# A nanobody against a toxin from an Alphaproteobacteria bacterium

An aspartate at the end of a helix, its charge set beside nonpolar side chains, was the most distinctive residue of this site. The target was a toxin from an Alphaproteobacteria bacterium, possibly one domain of it. All structures and binding outcomes here were predicted computationally, and none was measured.

Target: MTKFNVIVSPRAKRDLKDIYAYTLQSWGEKKADSYLSNIKTSFLQLLDNPKIGRERLDVQSNLRSLHVEKHVIFYKINDSVIYVLGVLHCRMDVMNYFPSSRE

Starting nanobody: QVQLVETGGGLVQAGGSLRLSCAASGRTSSITTDAWFRQAPGTEREFVALIYRNGKTKYADSVKGRFVISRDNDKNMAYLQMNSLKSEDTAIYYCGAYVWRYYSPDGGITIIAYWGQGTQVTVSS

The two are predicted to dock like this:
Amino acid sequence: MTKFNVIVSPRAKRDLKDIYAYTLQSWGEKKADSYLSNIKTSFLQLLDNPKIGRERLDVQSNLRSLHVEKHVIFYKINDSVIYVLGVLHCRMDVMNYFPSSRE
Amino acid sequence: QVQLVETGGGLVQAGGSLRLSCAASGRTSSITTDAWFRQAPGTEREFVALIYRNGKTKYADSVKGRFVISRDNDKNMAYLQMNSLKSEDTAIYYCGAYVWRYYSPDGGITIIAYWGQGTQVTVSS
């Protein structure tokens, strides 16, 4: 059985840290823990169903997005690897976080 | 490497209860999260519940208040207590275990999933 791995990029890891810090400052520890937990659960959902996110051909080929809370997880599937590129607020411009020439 | 085996599935009348067990073997100390998913014929796999190592839980809305996930760290067991069962709970139930590696050489996180073979739960009216 082919197993998928999720790799959370260093960029996406920093996004998670920023989200936790903002939510903690704005709403307290209970809300911040719950919010981050929901995002982490979405990563586990990707392992179970990698194609659950929408194809984002409007941004890049092979890019998919999955909404969670007020954020969007951007990821790619390559063979047995799900590579999480970033976790962006739903109102952010994707191009500001994924410079086109290197993505 | 982690191996998972589900037990406890079977036939039960609506309104009844059933307890599923998931036994983990292998490198079980690395497991950070246990989960249950289910799949009925002709549908996509559906999240049911998860439990983190620190005891925090999450549930799908469809099972909240009826199902309870728990874990016994000493026995490397995860459990799903299913109460007030309904016909729509009929499905194959899969346990999963997740390993999170926070100190990858490139500064990212790696998440690896392990799955059991599934156990059938059938709820008769």

Numbering runs sequentially along each chain, without an antibody numbering scheme. The aspartate, target Asp48, formed a salt bridge with the binder's framework Arg45. The binder's CDR2 loop lay against the same helix, while CDR3 paired with a target strand. Each variant was built on the template, the best design so far, and compared with it.

## L50R

L50R in CDR2 left predicted affinity about unchanged and was not kept. Leucine had packed on target Thr41, whereas arginine formed a salt bridge with target Asp48. Binder Tyr52 and Lys58 lost hydrogen bonds to the helix, which may have offset the gain.

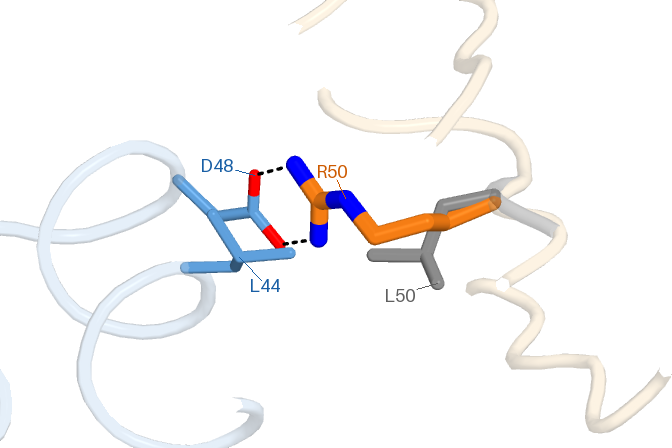
L50R near target Leu44 and Asp48, with the old binder overlaid on the new pose (old side chain gray, new orange, target blue). These views use one predicted model apiece and draw its polar contacts as dashes; the text follows the consensus of the predictions, so the two can differ.

## I112S

With I112S in CDR3, the modelled interface improved, and this variant became the template. Isoleucine had only grazed target Asn5 and Leu47. Serine hydrogen-bonded to Asn5, a hydroxyl plausibly suiting that amide better than a hydrocarbon did.

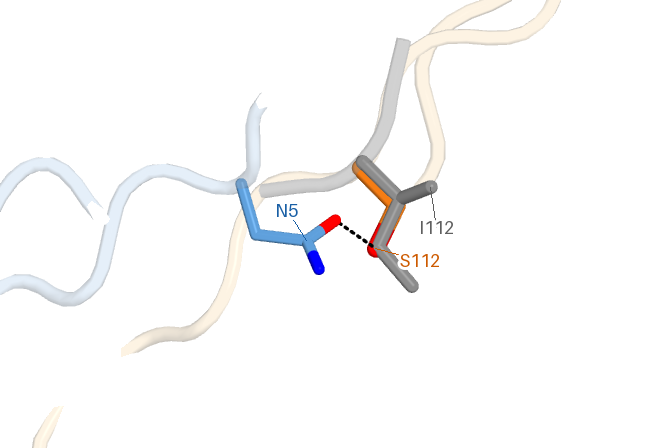
I112S beside target Asn5.

## G108T

G108T in CDR3 gave a better predicted binder and was kept. Glycine had made scant contact, but threonine packed on target Ile7, Val8 and Pro10. Its branched side chain probably covered unused surface and favored an extended backbone.

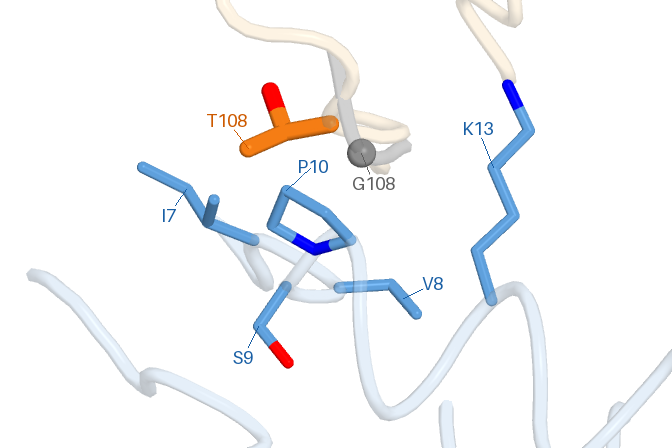
G108T with target Ile7, Val8, Pro10 and Lys13.

## Y98I and I111L

The CDR3 pair Y98I and I111L was predicted to bind far worse and was dropped. Tyr98 had packed on target Leu44 and Leu47. Ile111 had joined target Val6 through backbone hydrogen bonding and packed on Val6, Phe43 and Leu47. No reliable pose emerged, so this variant could not assign the blame.

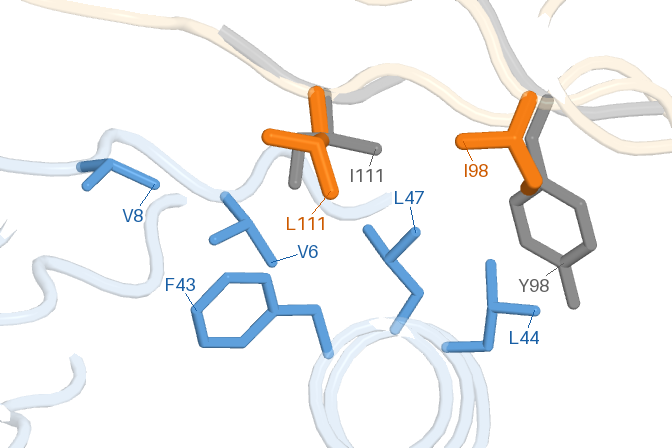
Y98I and I111L near target Val6, Phe43, Leu44 and Leu47.

## K58L and I109F

Combining K58L in CDR2 with I109F in CDR3 sharply decreased predicted affinity, and the template stood. Lys58 had hydrogen-bonded to target Asn38, which a leucine side chain cannot do. Ile109 had paired with the backbone of target Val8 and packed on Val8 and Lys13, where a ring might not fit. The model found no convincing placement, leaving both explanations open.

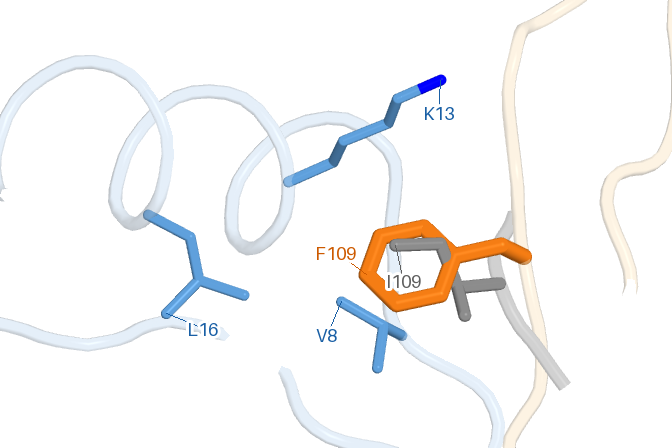
I109F near target Val8, Lys13 and Leu16.

## Y52D and G107N

For Y52D in CDR2 with G107N in CDR3, the predicted effect was positive, and both were carried forward. Both old residues had made only marginal contact. Asn107 packed on target Pro10 and hydrogen-bonded to target Lys13, while Asp52 found no steady partner. The contacts pointed to Asn107, but neither mutation was tested alone.

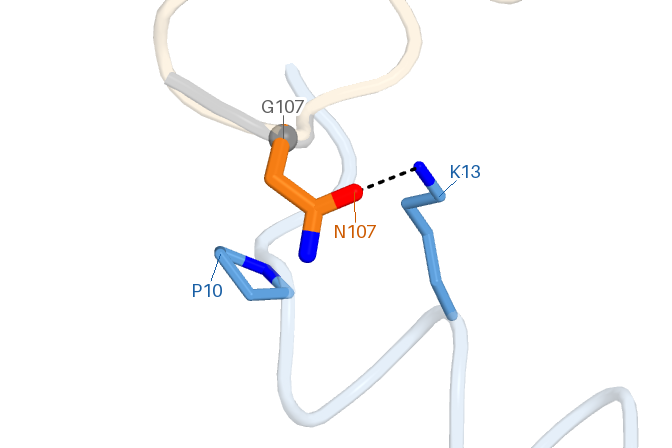
G107N beside target Pro10 and Lys13.

## Y98R and A113G

Y98R with A113G, both in CDR3, made a much poorer predicted binder and was discarded. Tyr98 had covered target Leu44 and Leu47 and, in this template, hydrogen-bonded to Asp48. Ala113 had brushed target Lys3, Phe4 and Leu47. No dependable pose remained, perhaps because of charge against the leucines or a looser backbone.

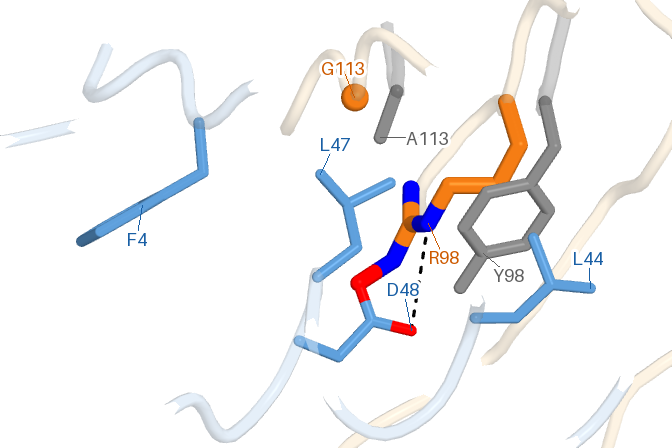
Y98R and A113G near target Phe4, Leu44, Leu47 and Asp48.

## D106M and N107I

The modelled interface deteriorated severely with D106M and N107I in CDR3, and neither was retained. Asp106 had hardly reached target Pro10, while Asn107 had packed on it and hydrogen-bonded to target Lys13. Losing that polar partner for the lysine may have mattered, but the pose was too uncertain to tell.

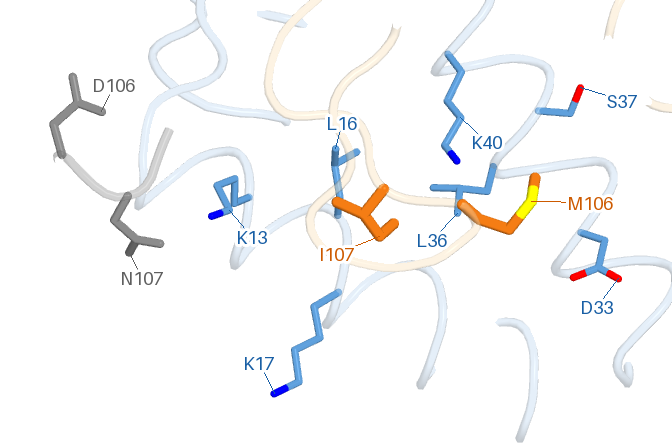
D106M and N107I overlaid on the earlier pose, with target residues including Lys13, Leu16 and Lys40.

## K58N

K58N in CDR2 was predicted to bind worse and was not adopted. Lysine by now only skimmed target Thr41, whereas asparagine packed on target Ser37 and hydrogen-bonded to Asn38. These added contacts did not explain the decline.

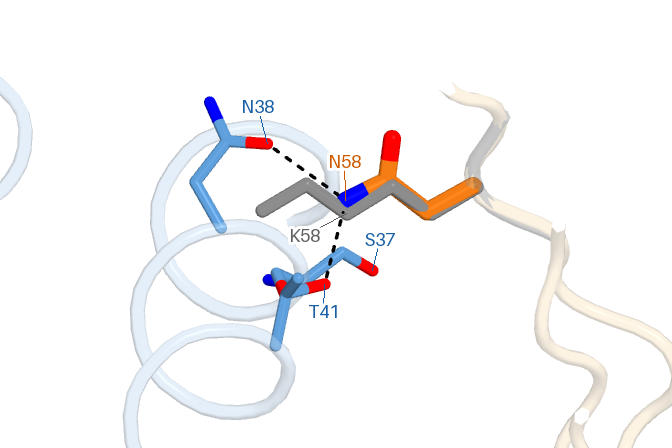
K58N with target Ser37, Asn38 and Thr41, the old binder overlaid on the new pose.

## K58N and A113P

When K58N was joined by A113P in CDR3, predicted affinity increased, giving a new template. Asn58 hydrogen-bonded to target Asn38 and Thr41. Pro113 turned alanine's glancing contacts into packing on target Lys3, Phe4 and Leu47, with a backbone hydrogen bond to Lys3. The binder's framework also gained packing on the helix. Since K58N alone had been unfavorable, proline apparently made the difference, perhaps by stiffening the loop.

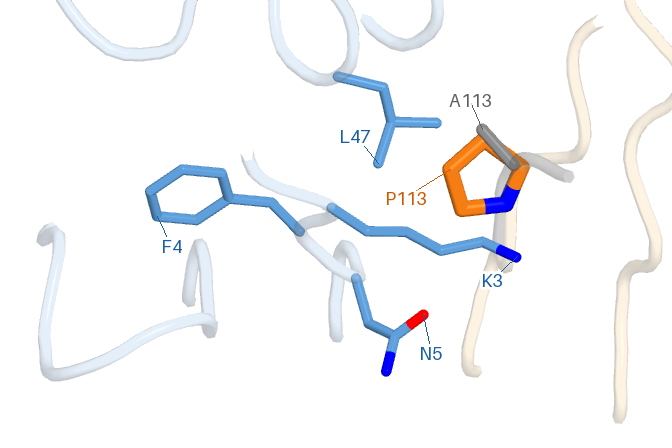
A113P among target Lys3, Phe4, Asn5 and Leu47.

## Y98E and I109Q

Y98E with I109Q in CDR3 had a strongly negative predicted effect and was set aside. Tyr98 had rested on target Leu44 and Leu47, and Ile109 on Val8 and Lys13. Polar groups probably suited these packing roles poorly, though no credible pose was available to separate their effects.

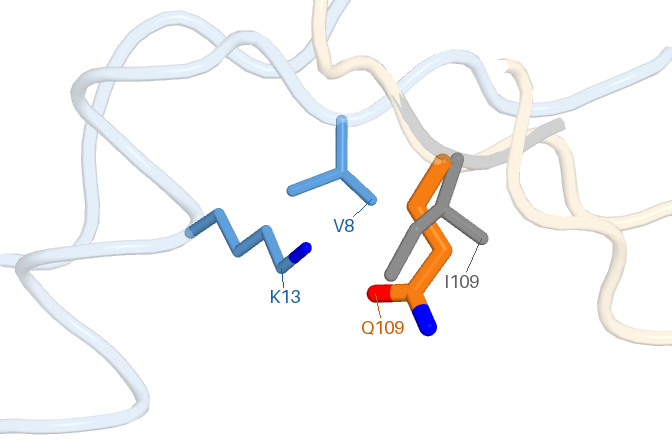
I109Q near target Val8 and Lys13.

## I111L

On its own, I111L in CDR3 gave a far poorer predicted binder, without a reliable pose, and was not kept. Isoleucine had packed on target Val6, Phe43 and Leu47. Leucine has the same size but branches farther from the backbone, so shape or strand preference probably mattered. This mutation could also have accounted for the earlier loss alongside Y98I.

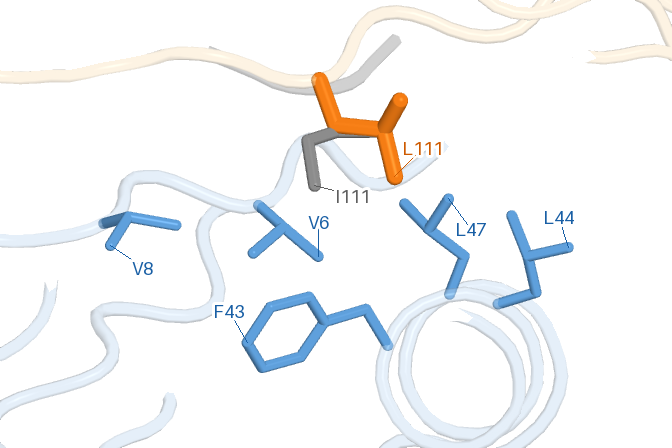
I111L near target Val6, Val8, Phe43 and Leu47.

## I111F

Predicted affinity fell steeply with I111F, and the template stayed. The model could not place this variant with confidence. Like leucine, phenylalanine lacks isoleucine's beta branch, and its ring may also have crowded the space between target Val6, Phe43 and Leu47.

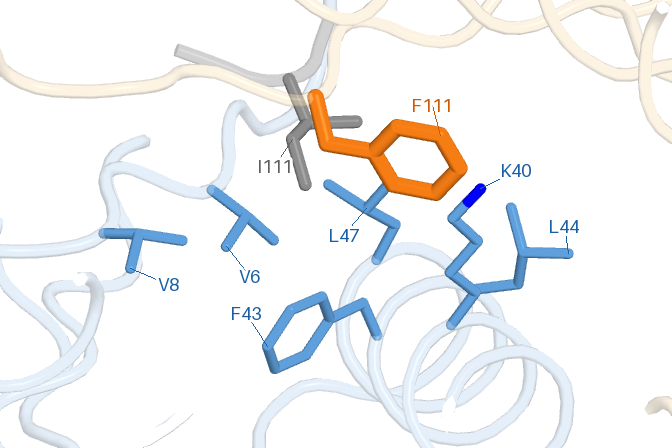
I111F near target Val6, Phe43, Leu44 and Leu47.

## V99I and W100F

V99I with W100F in CDR3 was predicted to bind better and became the template. Position 99 had no steady target contact before or after. Trp100 had packed on target Lys40 and Phe43, while Phe100 kept only Lys40. The contacts did not readily explain the gain, and neither mutation could be credited individually.

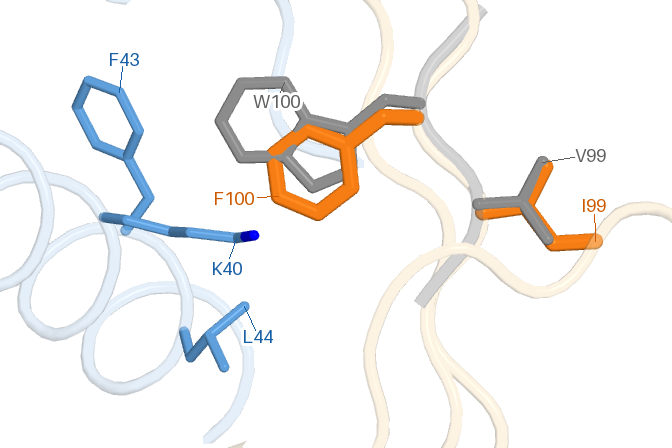
V99I and W100F with target Lys40, Phe43 and Leu44.

## Y98F

Y98F in CDR3 had an essentially neutral predicted effect and was not carried forward. Phenylalanine packed on target Leu44 and Leu47 as tyrosine had, suggesting that the hydroxyl was dispensable.

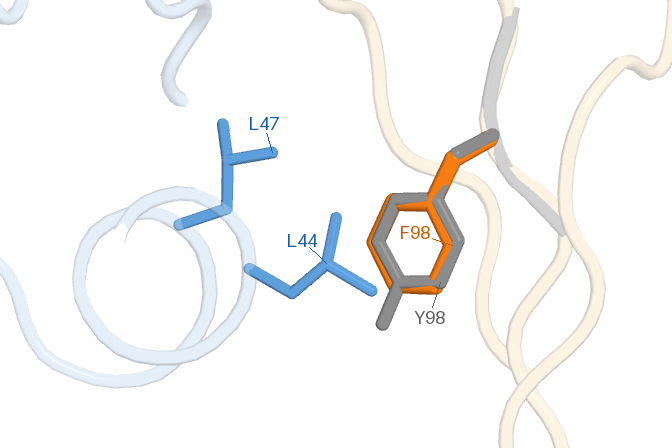
Y98F beside target Leu44 and Leu47.

## Y98D

With Y98D, the modelled interface deteriorated drastically, so tyrosine stayed. No trustworthy pose was found. Aspartate removed the ring from target Leu44 and Leu47 and presumably placed a negative charge near those leucines and Asp48.

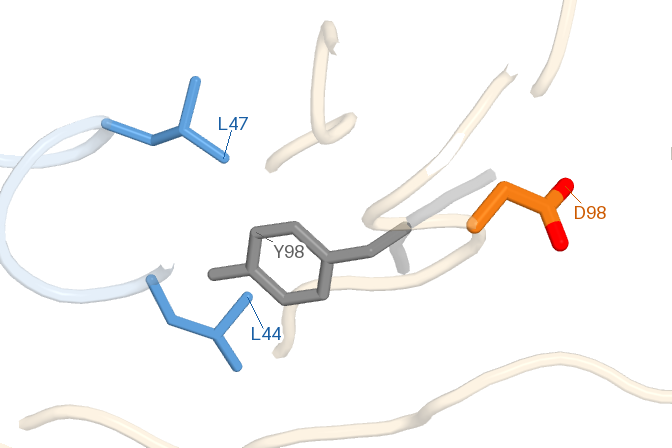
Y98D overlaid on the earlier pose, near target Leu44 and Leu47.

## Y98W and S112R

Y98W with S112R in CDR3 was predicted to bind much worse and was dropped. Tyr98 had packed on target Leu44 and Leu47, and Ser112 had hydrogen-bonded to Asn5. Either larger replacement might have crowded the interface, but without a dependable pose the cause stayed unresolved.

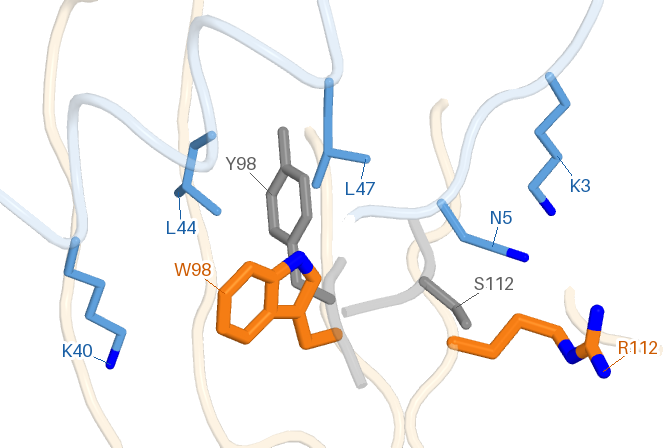
Y98W and S112R overlaid on the earlier pose, near target Asn5, Leu44 and Leu47.

## The final design

The best design carried Y52D, K58N, V99I, W100F, G107N, G108T, I112S and A113P. It was a far better predicted binder than the starting nanobody, with a confidently modelled interface.

Final nanobody: QVQLVETGGGLVQAGGSLRLSCAASGRTSSITTDAWFRQAPGTEREFVALIDRNGKTNYADSVKGRFVISRDNDKNMAYLQMNSLKSEDTAIYYCGAYIFRYYSPDNTITISPYWGQGTQVTVSS

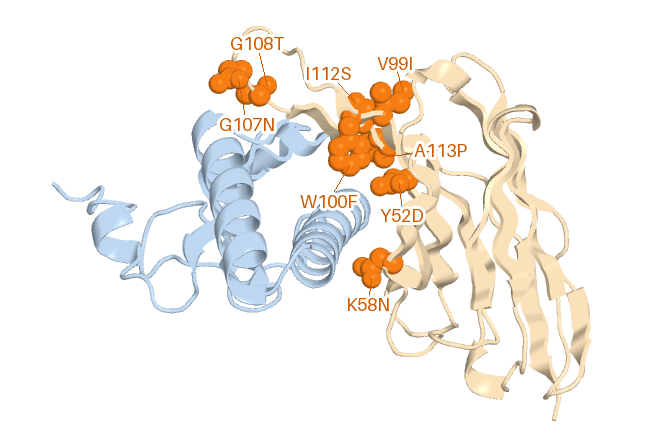
The final complex, with the target pale blue, the binder pale orange and mutated side chains as orange spheres.

## What the target wanted

The predictions favored a CDR3 paired with the backbone of target Val6 and Val8 through binder Ile109 and Ile111. Position 111 needed isoleucine's shape, though position 109 was never changed alone. Binder position 98 called for tyrosine or phenylalanine over target Leu44 and Leu47.

Around this core, the predictions favored compact binder side chains: threonine at 108 against target Pro10 and serine at 112 for target Asn5. Asn107, facing target Lys13, and Pro113, on target Lys3 and Leu47, gained support within paired mutations, as did Phe100 on target Lys40.

Along the helix, the final model linked binder Arg45, Asp52 and Lys56 by salt bridges to target Asp48, Lys40 and Asp33, respectively. Binder Asn58 hydrogen-bonded to target Asn38 and Thr41. Extra polar contacts alone did not ensure better predicted binding, as L50R and K58N showed.

The predictions argued most clearly against leucine or phenylalanine at binder position 111 and aspartate at 98. Other charged residues at 98, replacements at 109, and bulky residues at 107 or 112 were also suspect, though only on the evidence of double mutants.